The starting design was a 126-residue nanobody (VHH) that lay with all three CDR loops against a largely helical patch of its target, the delta subunit of formate dehydrogenase from Pseudonocardia. All structures and outcomes described here were computed, and none was measured in the laboratory.

Target: MKREESSIPTNVRMANDLAPYVRHFPAAVAHVELAEYLRRYWDSRMRLALFAQIDADQSGSDPLVLAAVALLRGQGTSLPDGP

Starting design: QVQLQESGGGLVQAGGSLRLSCAASGSIAGLLFVGWYRQAPGKEREFVAGIEVFGRIDYADSVKGRFTISRDNAKNTVYLQMNSLKPEDTAVYYCAVKPPGGGRPDVRDVSSLDYWGQGTQVTVSS

In silico complex, binder last:
């Protein structure tokens, strides 16, 4: 059973709220779309806070958010920031 | 904390066209949903068209094929192009948004939207 939303850190909660919007994509694409959104529209402070919050406790994070973060971190230094 | 300003309403003859704009002040980045709603005299506010953060678009059946929603992220503005207007399209048109935080809105439930504009009157004469 998921923890109460009030116990979930802010950036994790905000990222989790994006997951329903990508679920209409094929499973192989959904986390890529979410990662690209975070890259383009979240600034680096917001992304780093998300990473730290997930590193502290993954239990409150949507699986799509975890997959998107893994993609972002695996591509961080080799990808340009969004426009 | 998002302020919304609709414009583009007016009086138009049946069969005519209008283009509504919804300009947001403050940060529009990361908005999860932007929608157009309308309220005719004596009726409840109803969904017209909406666009989600990842580009999914939805229309009420009564406007499909006549209205087109679009957005310009550089200008923080959402548009509603209204063609082939009918007298029954007469209403006050509102834009409403869902910022990050909270769940996906039920677009048919106006209480699930967080911020609303003041509205712009569209009047379609016969």

Residues are numbered sequentially along each chain, without an antibody numbering scheme. The binder's Leu32 (CDR1), Glu52, Val53 and Phe54 (CDR2), and Arg104 (CDR3) all converged on target Tyr21. Phe54 reached furthest, also meeting target Val22, Phe25, Glu33 and Tyr37. The backbones of binder Gly30 and Gly102 formed hydrogen bonds to target Tyr37 and Asp17, respectively. Each mutant was made from, and compared with, the best design so far, called the template.

## Mutant 1: V34M + R104M

In the binder, Val34 (CDR1) made no lasting contact with the target, while Arg104 rested against target Tyr21. The pair was predicted to boost binding greatly and became the template. Met34 remained out of contact, but Met104 covered target Pro20 as well as Tyr21. Binder Arg56 also gained target His24, and Val53 left Tyr21. An uncharged, flexible chain plausibly suited the two rings better than arginine, although Met34 may have contributed indirectly.

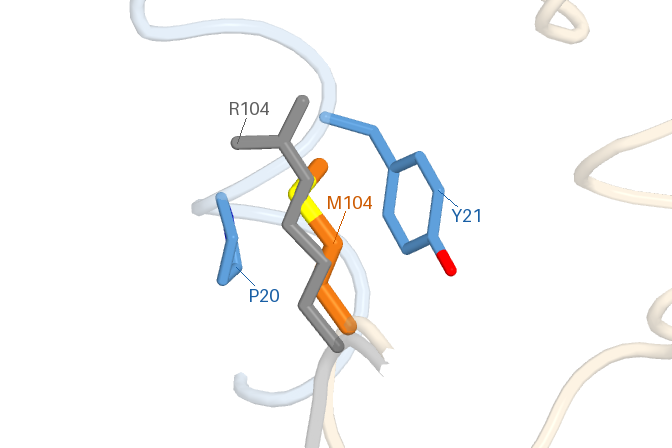
R104M beside target Pro20 and Tyr21, with the old side chain gray, the new one orange and target residues blue. Throughout, dashed lines are the polar contacts of just the one model drawn; the discussion ignores those that don't recur across predictions.

## Mutant 2: F54S + G103T

Binder Phe54 filled a mostly hydrophobic hollow, and Gly103 (CDR3) only grazed target Tyr21. Predicted affinity was much lower, and the mutant could not be placed reliably on the target. Serine probably left the hollow empty, while threonine may have constrained the loop.

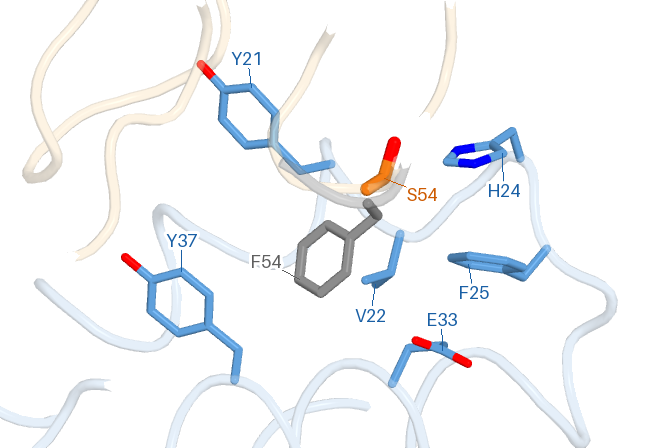
F54S overlaid on the template's pose, among target Tyr21, Val22, Phe25 and Tyr37.

## Mutant 3: E52D + M104F

Binder Glu52 lay against target Tyr21, and Met104 against Pro20 and Tyr21. This mutant came out ahead in the prediction and became the template. Both new residues kept those partners. Binder Val53 gained target Tyr41, Pro105 met Tyr21, and the Gly103 backbone hydrogen-bonded to Tyr21, while Gly102 lost its bond to Asp17. The shorter acid or the new ring may have let the loops settle differently around Tyr21.

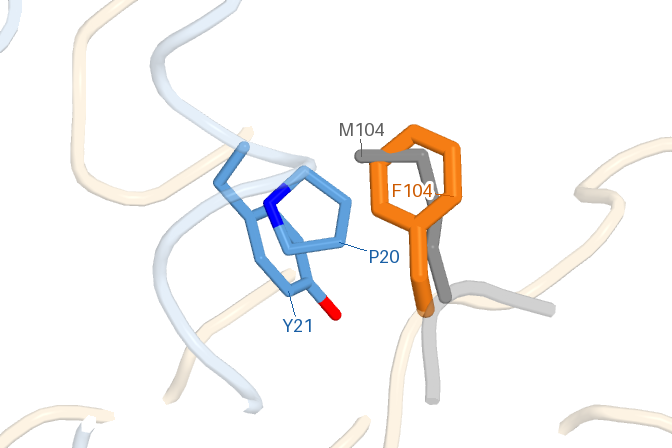
M104F beside target Pro20 and Tyr21.

## Mutant 4: G30L + F54L

The binder's Gly30 bonded through its backbone to target Tyr37, which also bordered Phe54. The edits were predicted to be strongly deleterious, and no dependable binding mode emerged. Leucine may have crowded the CDR1 backbone at position 30, or failed to reproduce the broad, flat ring at 54.

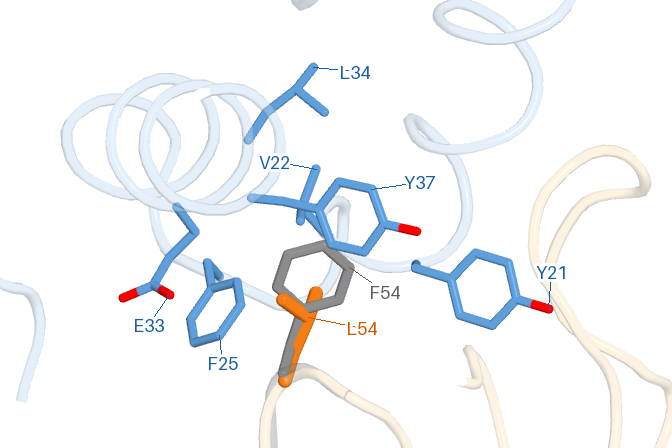
F54L superposed on the template's pose, near target Tyr21, Phe25 and Tyr37.

## Mutant 5: A29K + G30D + G103N

Binder Ala29 (CDR1) brushed target Tyr41, while Gly30 and Gly103 made backbone bonds to Tyr37 and Tyr21. Together the edits were predicted to impair binding severely, leaving the complex uncertain. Glycine allows close approach and unusual backbone angles, so replacing two may have disturbed both bonds.

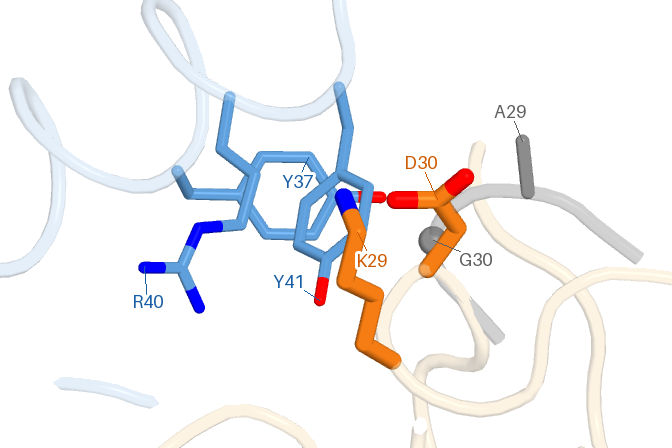
G30D and A29K overlaid on the template's pose, near target Tyr37, Arg40 and Tyr41.

## Mutant 6: G30S + D52W + F104I

Binder Gly30 bonded to target Tyr37, Asp52 touched Tyr21, and Phe104 covered Pro20 and Tyr21. The mutant fell far behind in the prediction, with no trustworthy placement. Tryptophan was perhaps too bulky beside Tyr21, though either other edit could also have been responsible.

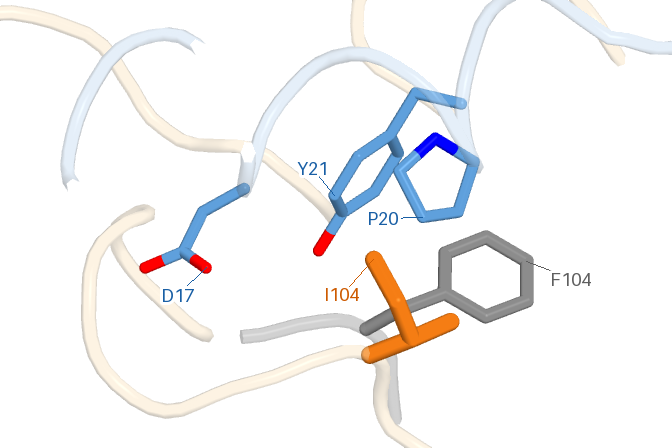
F104I superposed on the template's pose, by target Asp17, Pro20 and Tyr21.

## Mutant 7: F33Y + F104M + S112N

Neither Phe33 (CDR1) nor Ser112 (CDR3) of the binder consistently touched the target, whereas Phe104 lay over target Pro20 and Tyr21. The combination was predicted to be beneficial and was carried forward as the template. Met104 kept both partners, Tyr33 and Asn112 stayed off the interface, and binder Pro105 lost its firm contact with Tyr21. These contacts did not explain the gain, and they did not establish methionine as better than phenylalanine.

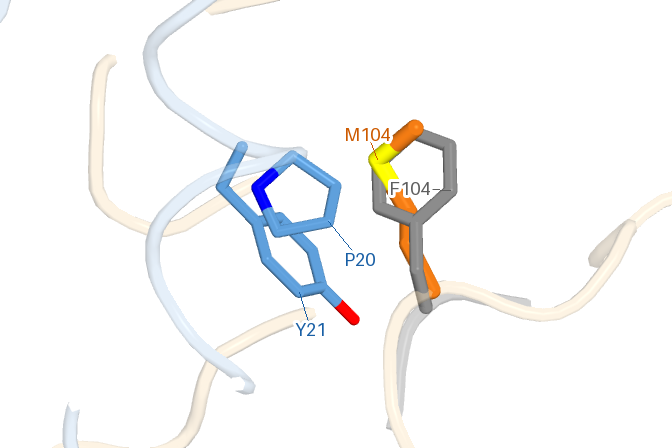
F104M next to target Pro20 and Tyr21.

## Mutant 8: A29D + G30L + G102Y

Binder Ala29 skimmed target Tyr41, and Gly30 bonded to Tyr37. In this template, Gly102 again had its backbone bond to target Asp17. Predicted affinity dropped sharply, and the binder's position was unresolved. Large side chains at two close backbone contacts may have held the loops away from the target.

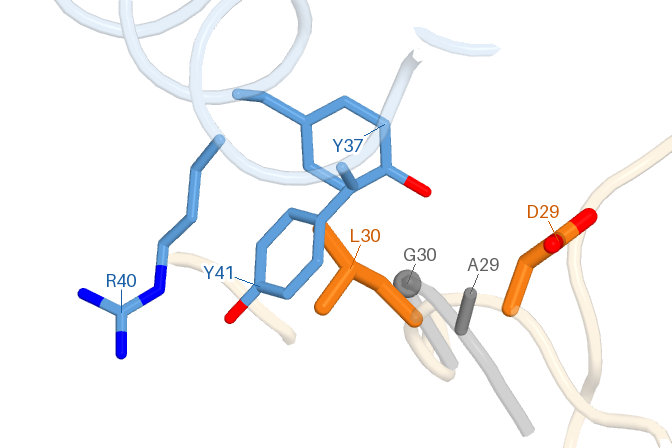
G30L and A29D overlaid on the template's pose, near target Tyr37, Arg40 and Tyr41.

## Mutant 9: L32P + F54L + G101Y

Binder Leu32 nestled among target Leu18, Tyr21 and Tyr37, Phe54 occupied its hollow, and Gly101 (CDR3) was just within reach of Asp17. The set was predicted to diminish binding greatly and gave no credible complex. Proline could have distorted CDR1, compounding the loss of the aromatic ring.

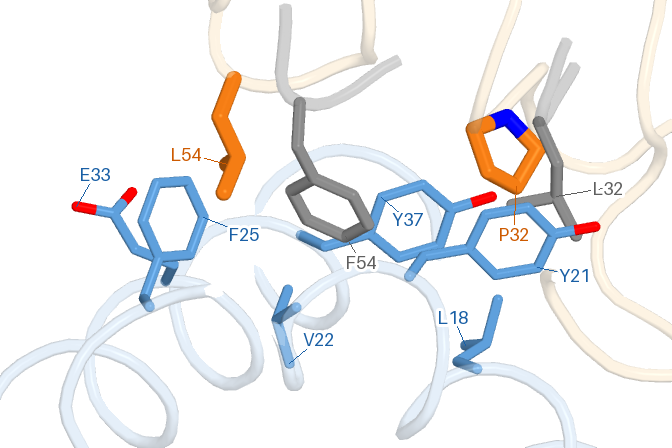
F54L and L32P with target Leu18, Tyr21, Phe25 and Tyr37.

## Mutant 10: L32I + F54M + R56N

Binder Leu32 and Phe54 shared target Tyr21 and Tyr37, while Arg56 (CDR2) leaned on His24. This mutant came out far behind in the prediction, its orientation uncertain. Positions 32 and 54 stayed hydrophobic, which suggested that shape mattered too, although the shorter Asn56 may also have cost the His24 contact.

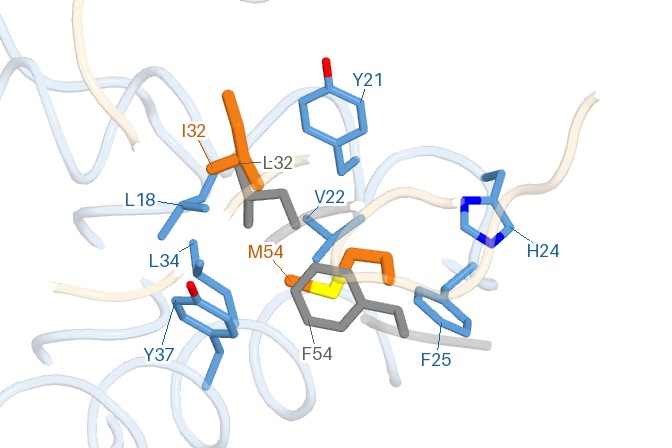
F54M and L32I with target Leu18, Tyr21, His24 and Tyr37.

## Mutant 11: F54W + P105E

Binder Phe54 touched target Tyr21, Val22, Phe25, Glu33 and Tyr37, and Pro105 (CDR3) only skirted Tyr21. The pair was predicted to be strongly deleterious. Trp54 nevertheless kept all these partners and added a hydrogen bond to target Glu33, while binder Arg56 gained one to His24. Glu105 made no persistent contact. The contacts did not account for the loss, which might have reflected a strained indole fit, the removal of a loop-stiffening proline, or a new negative charge.

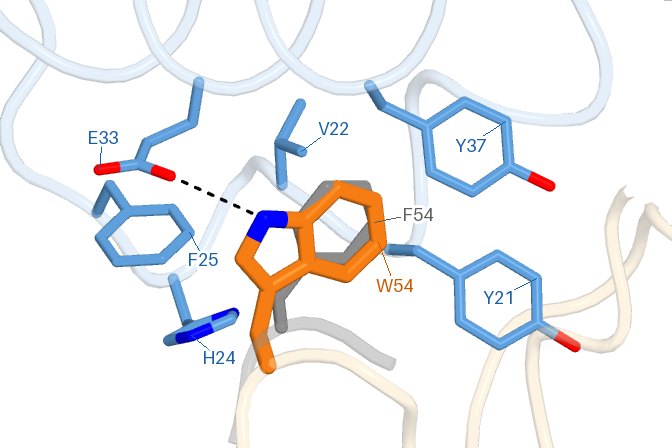
F54W among target Tyr21, His24, Phe25, Glu33 and Tyr37.

## Mutant 12: G30R + F54S + G102K

Binder Gly30 and Gly102 bonded to target Tyr37 and Asp17, and Phe54 sat in the hollow. Predicted affinity was far lower, and no reliable arrangement was found. Lysine could in principle have paired with Asp17, but any such benefit probably could not offset disruption in all three loops.

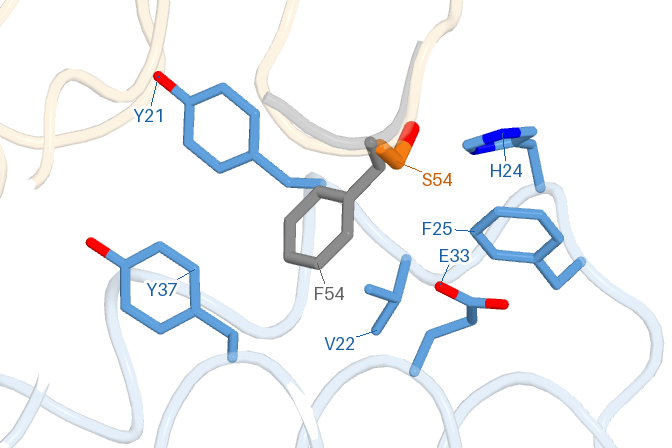
F54S overlaid on the template's pose, near target Tyr21, Val22, Phe25 and Tyr37.

## Mutant 13: G30D + D52G

Binder Gly30 bonded to target Tyr37, and Asp52 adjoined Tyr21. The edits were predicted to impair binding heavily, and the docking became uncertain even with Phe54 intact. Aspartate may have crowded the approach to Tyr37, while glycine removed a side chain from beside Tyr21.

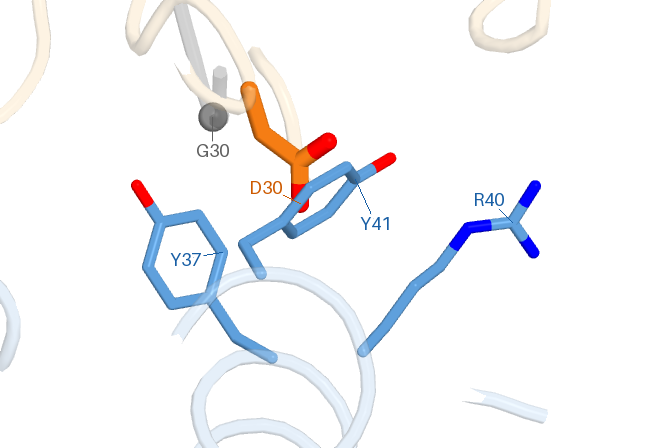
G30D superposed on the template's pose, by target Tyr37, Arg40 and Tyr41.

## Mutant 14: M34V + M104R

Binder Met34 lay outside the interface, and Met104 covered target Pro20 and Tyr21. Restoring both starting residues was predicted to diminish binding greatly. Val34 also lay outside the interface, and Arg104 only brushed target Asp17 and Tyr21. This mirrored mutant 1 and was consistent with a nonpolar preference at 104, but the two positions had again changed together.

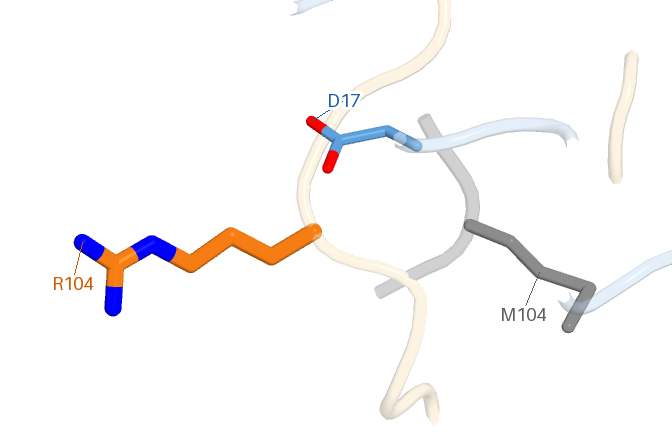
M104R near target Asp17, with the template laid onto the mutant's pose.

## Mutant 15: V53N + G102I

Binder Val53 sat against target Tyr37 and Tyr41, and Gly102 bonded to Asp17. The prediction put this mutant far behind, without a well-defined complex. A polar amide probably suited the tyrosine rings less than valine did, and branched isoleucine may have hindered the CDR3 backbone.

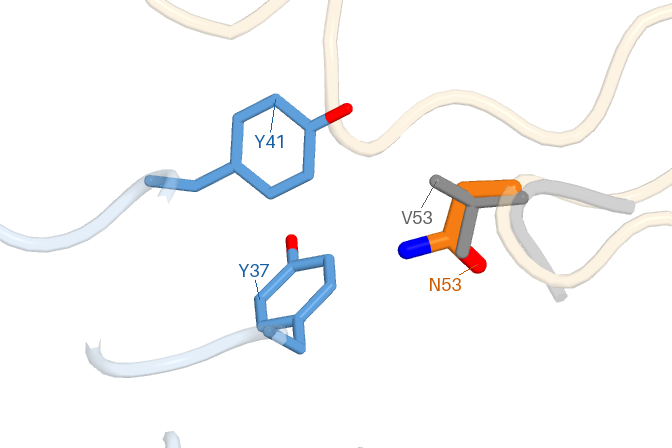
V53N overlaid on the template's pose, beside target Tyr37 and Tyr41.

## Mutant 16: L32V + F54M + M104I

Binder Leu32, Phe54 and Met104 surrounded target Tyr21, one from each loop. A large fall in affinity was predicted, and the binder had no convincing placement. All three replacements were nonpolar, so lost reach or altered shape was a likelier cause than polarity.

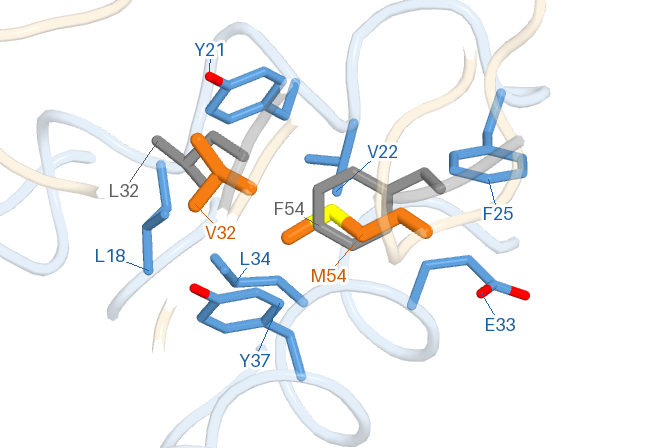
F54M and L32V with target Leu18, Tyr21, Phe25 and Tyr37.

## Mutant 17: L32N + D52G

Binder Leu32 contacted target Leu18, Tyr21 and Tyr37, and Asp52 also touched Tyr21. The pair was predicted to be highly deleterious, leaving the binding mode in doubt. Asparagine resembles leucine in size, but burying its amide would probably have been costly, and Gly52 offered Tyr21 no side chain.

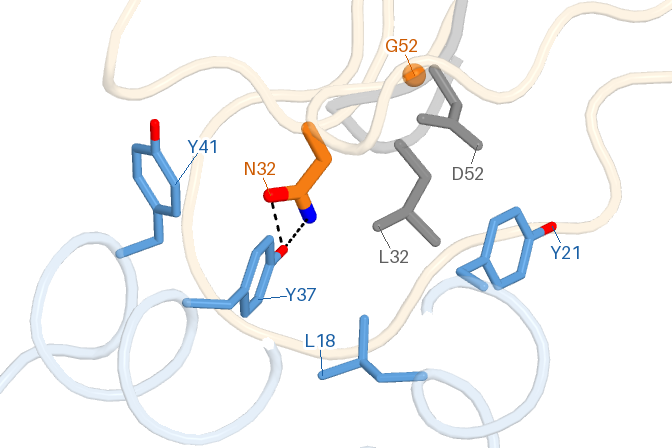
L32N and D52G with target Leu18, Tyr21, Tyr37 and Tyr41.

## Mutant 18: L32F + G103R

Binder Leu32 lay by target Leu18 and the two tyrosines, while the Gly103 backbone bonded to Tyr21. Predicted affinity was much reduced, and no position on the target was well supported. Both edits added bulk near Tyr21, where there may have been little room.

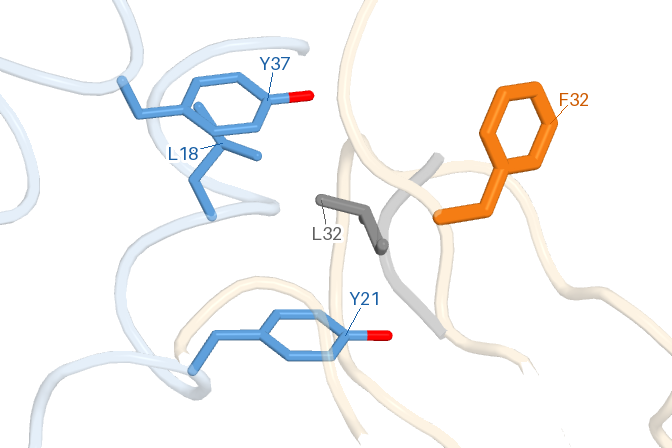
L32F superposed on the template's pose, among target Leu18, Tyr21 and Tyr37.

## Mutant 19: D52N + F54L

Binder Asp52 and Phe54 both met target Tyr21 from CDR2. These edits were predicted to impair binding severely, and the complex could not be modelled with confidence. Loss of the ring was a plausible cause, as in other F54L mutants, but the aspartate's charge may also have mattered.

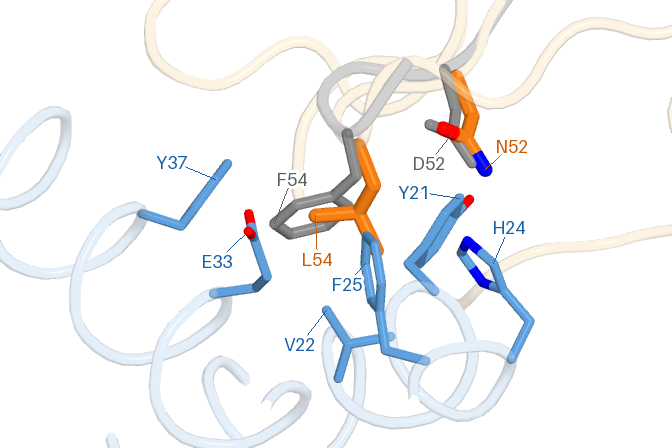
F54L and D52N overlaid on the template's pose, near target Tyr21, Phe25 and Tyr37.

## The final design and the target's preferences

The best design was mutant 7, which differed from the start by F33Y + V34M + E52D + R104M + S112N. Its predicted affinity was far higher than that of the starting design, and its interface was modelled with confidence.

Final design: QVQLQESGGGLVQAGGSLRLSCAASGSIAGLLYMGWYRQAPGKEREFVAGIDVFGRIDYADSVKGRFTISRDNAKNTVYLQMNSLKPEDTAVYYCAVKPPGGGMPDVRDVSNLDYWGQGTQVTVSS

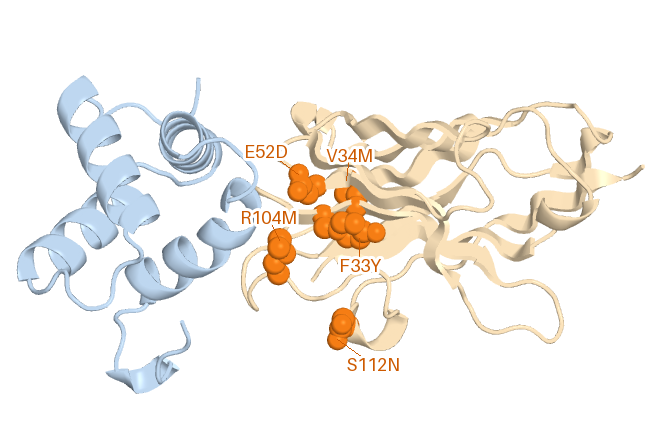
The final complex, with the target pale blue, the binder pale orange and side chains that differ from the start as orange spheres.

Because every mutant combined edits, the preferences at individual positions remained inferences. The predictions favored a binder that enclosed target Tyr21 with closely fitting, mostly nonpolar side chains. These were Phe54 in the hollow lined by target Val22, Phe25 and Tyr37, Leu32 against Leu18 and Tyr37, and methionine or phenylalanine at 104 over Pro20. The binder's Asp52 sat beside Tyr21, Val53 against Tyr37 and Tyr41, and Arg56 against His24. Glycine was favored at binder positions 30, 102 and 103, whose backbones bonded to target Tyr37, Asp17 and Tyr21, respectively.

The predictions argued against adding side chains to those glycines, replacing Leu32 or Phe54 even with other hydrophobic residues, giving up the acid at 52, placing a polar residue at 53, or using arginine or isoleucine at 104. Every predicted gain had left the three glycines, Leu32 and Phe54 in place.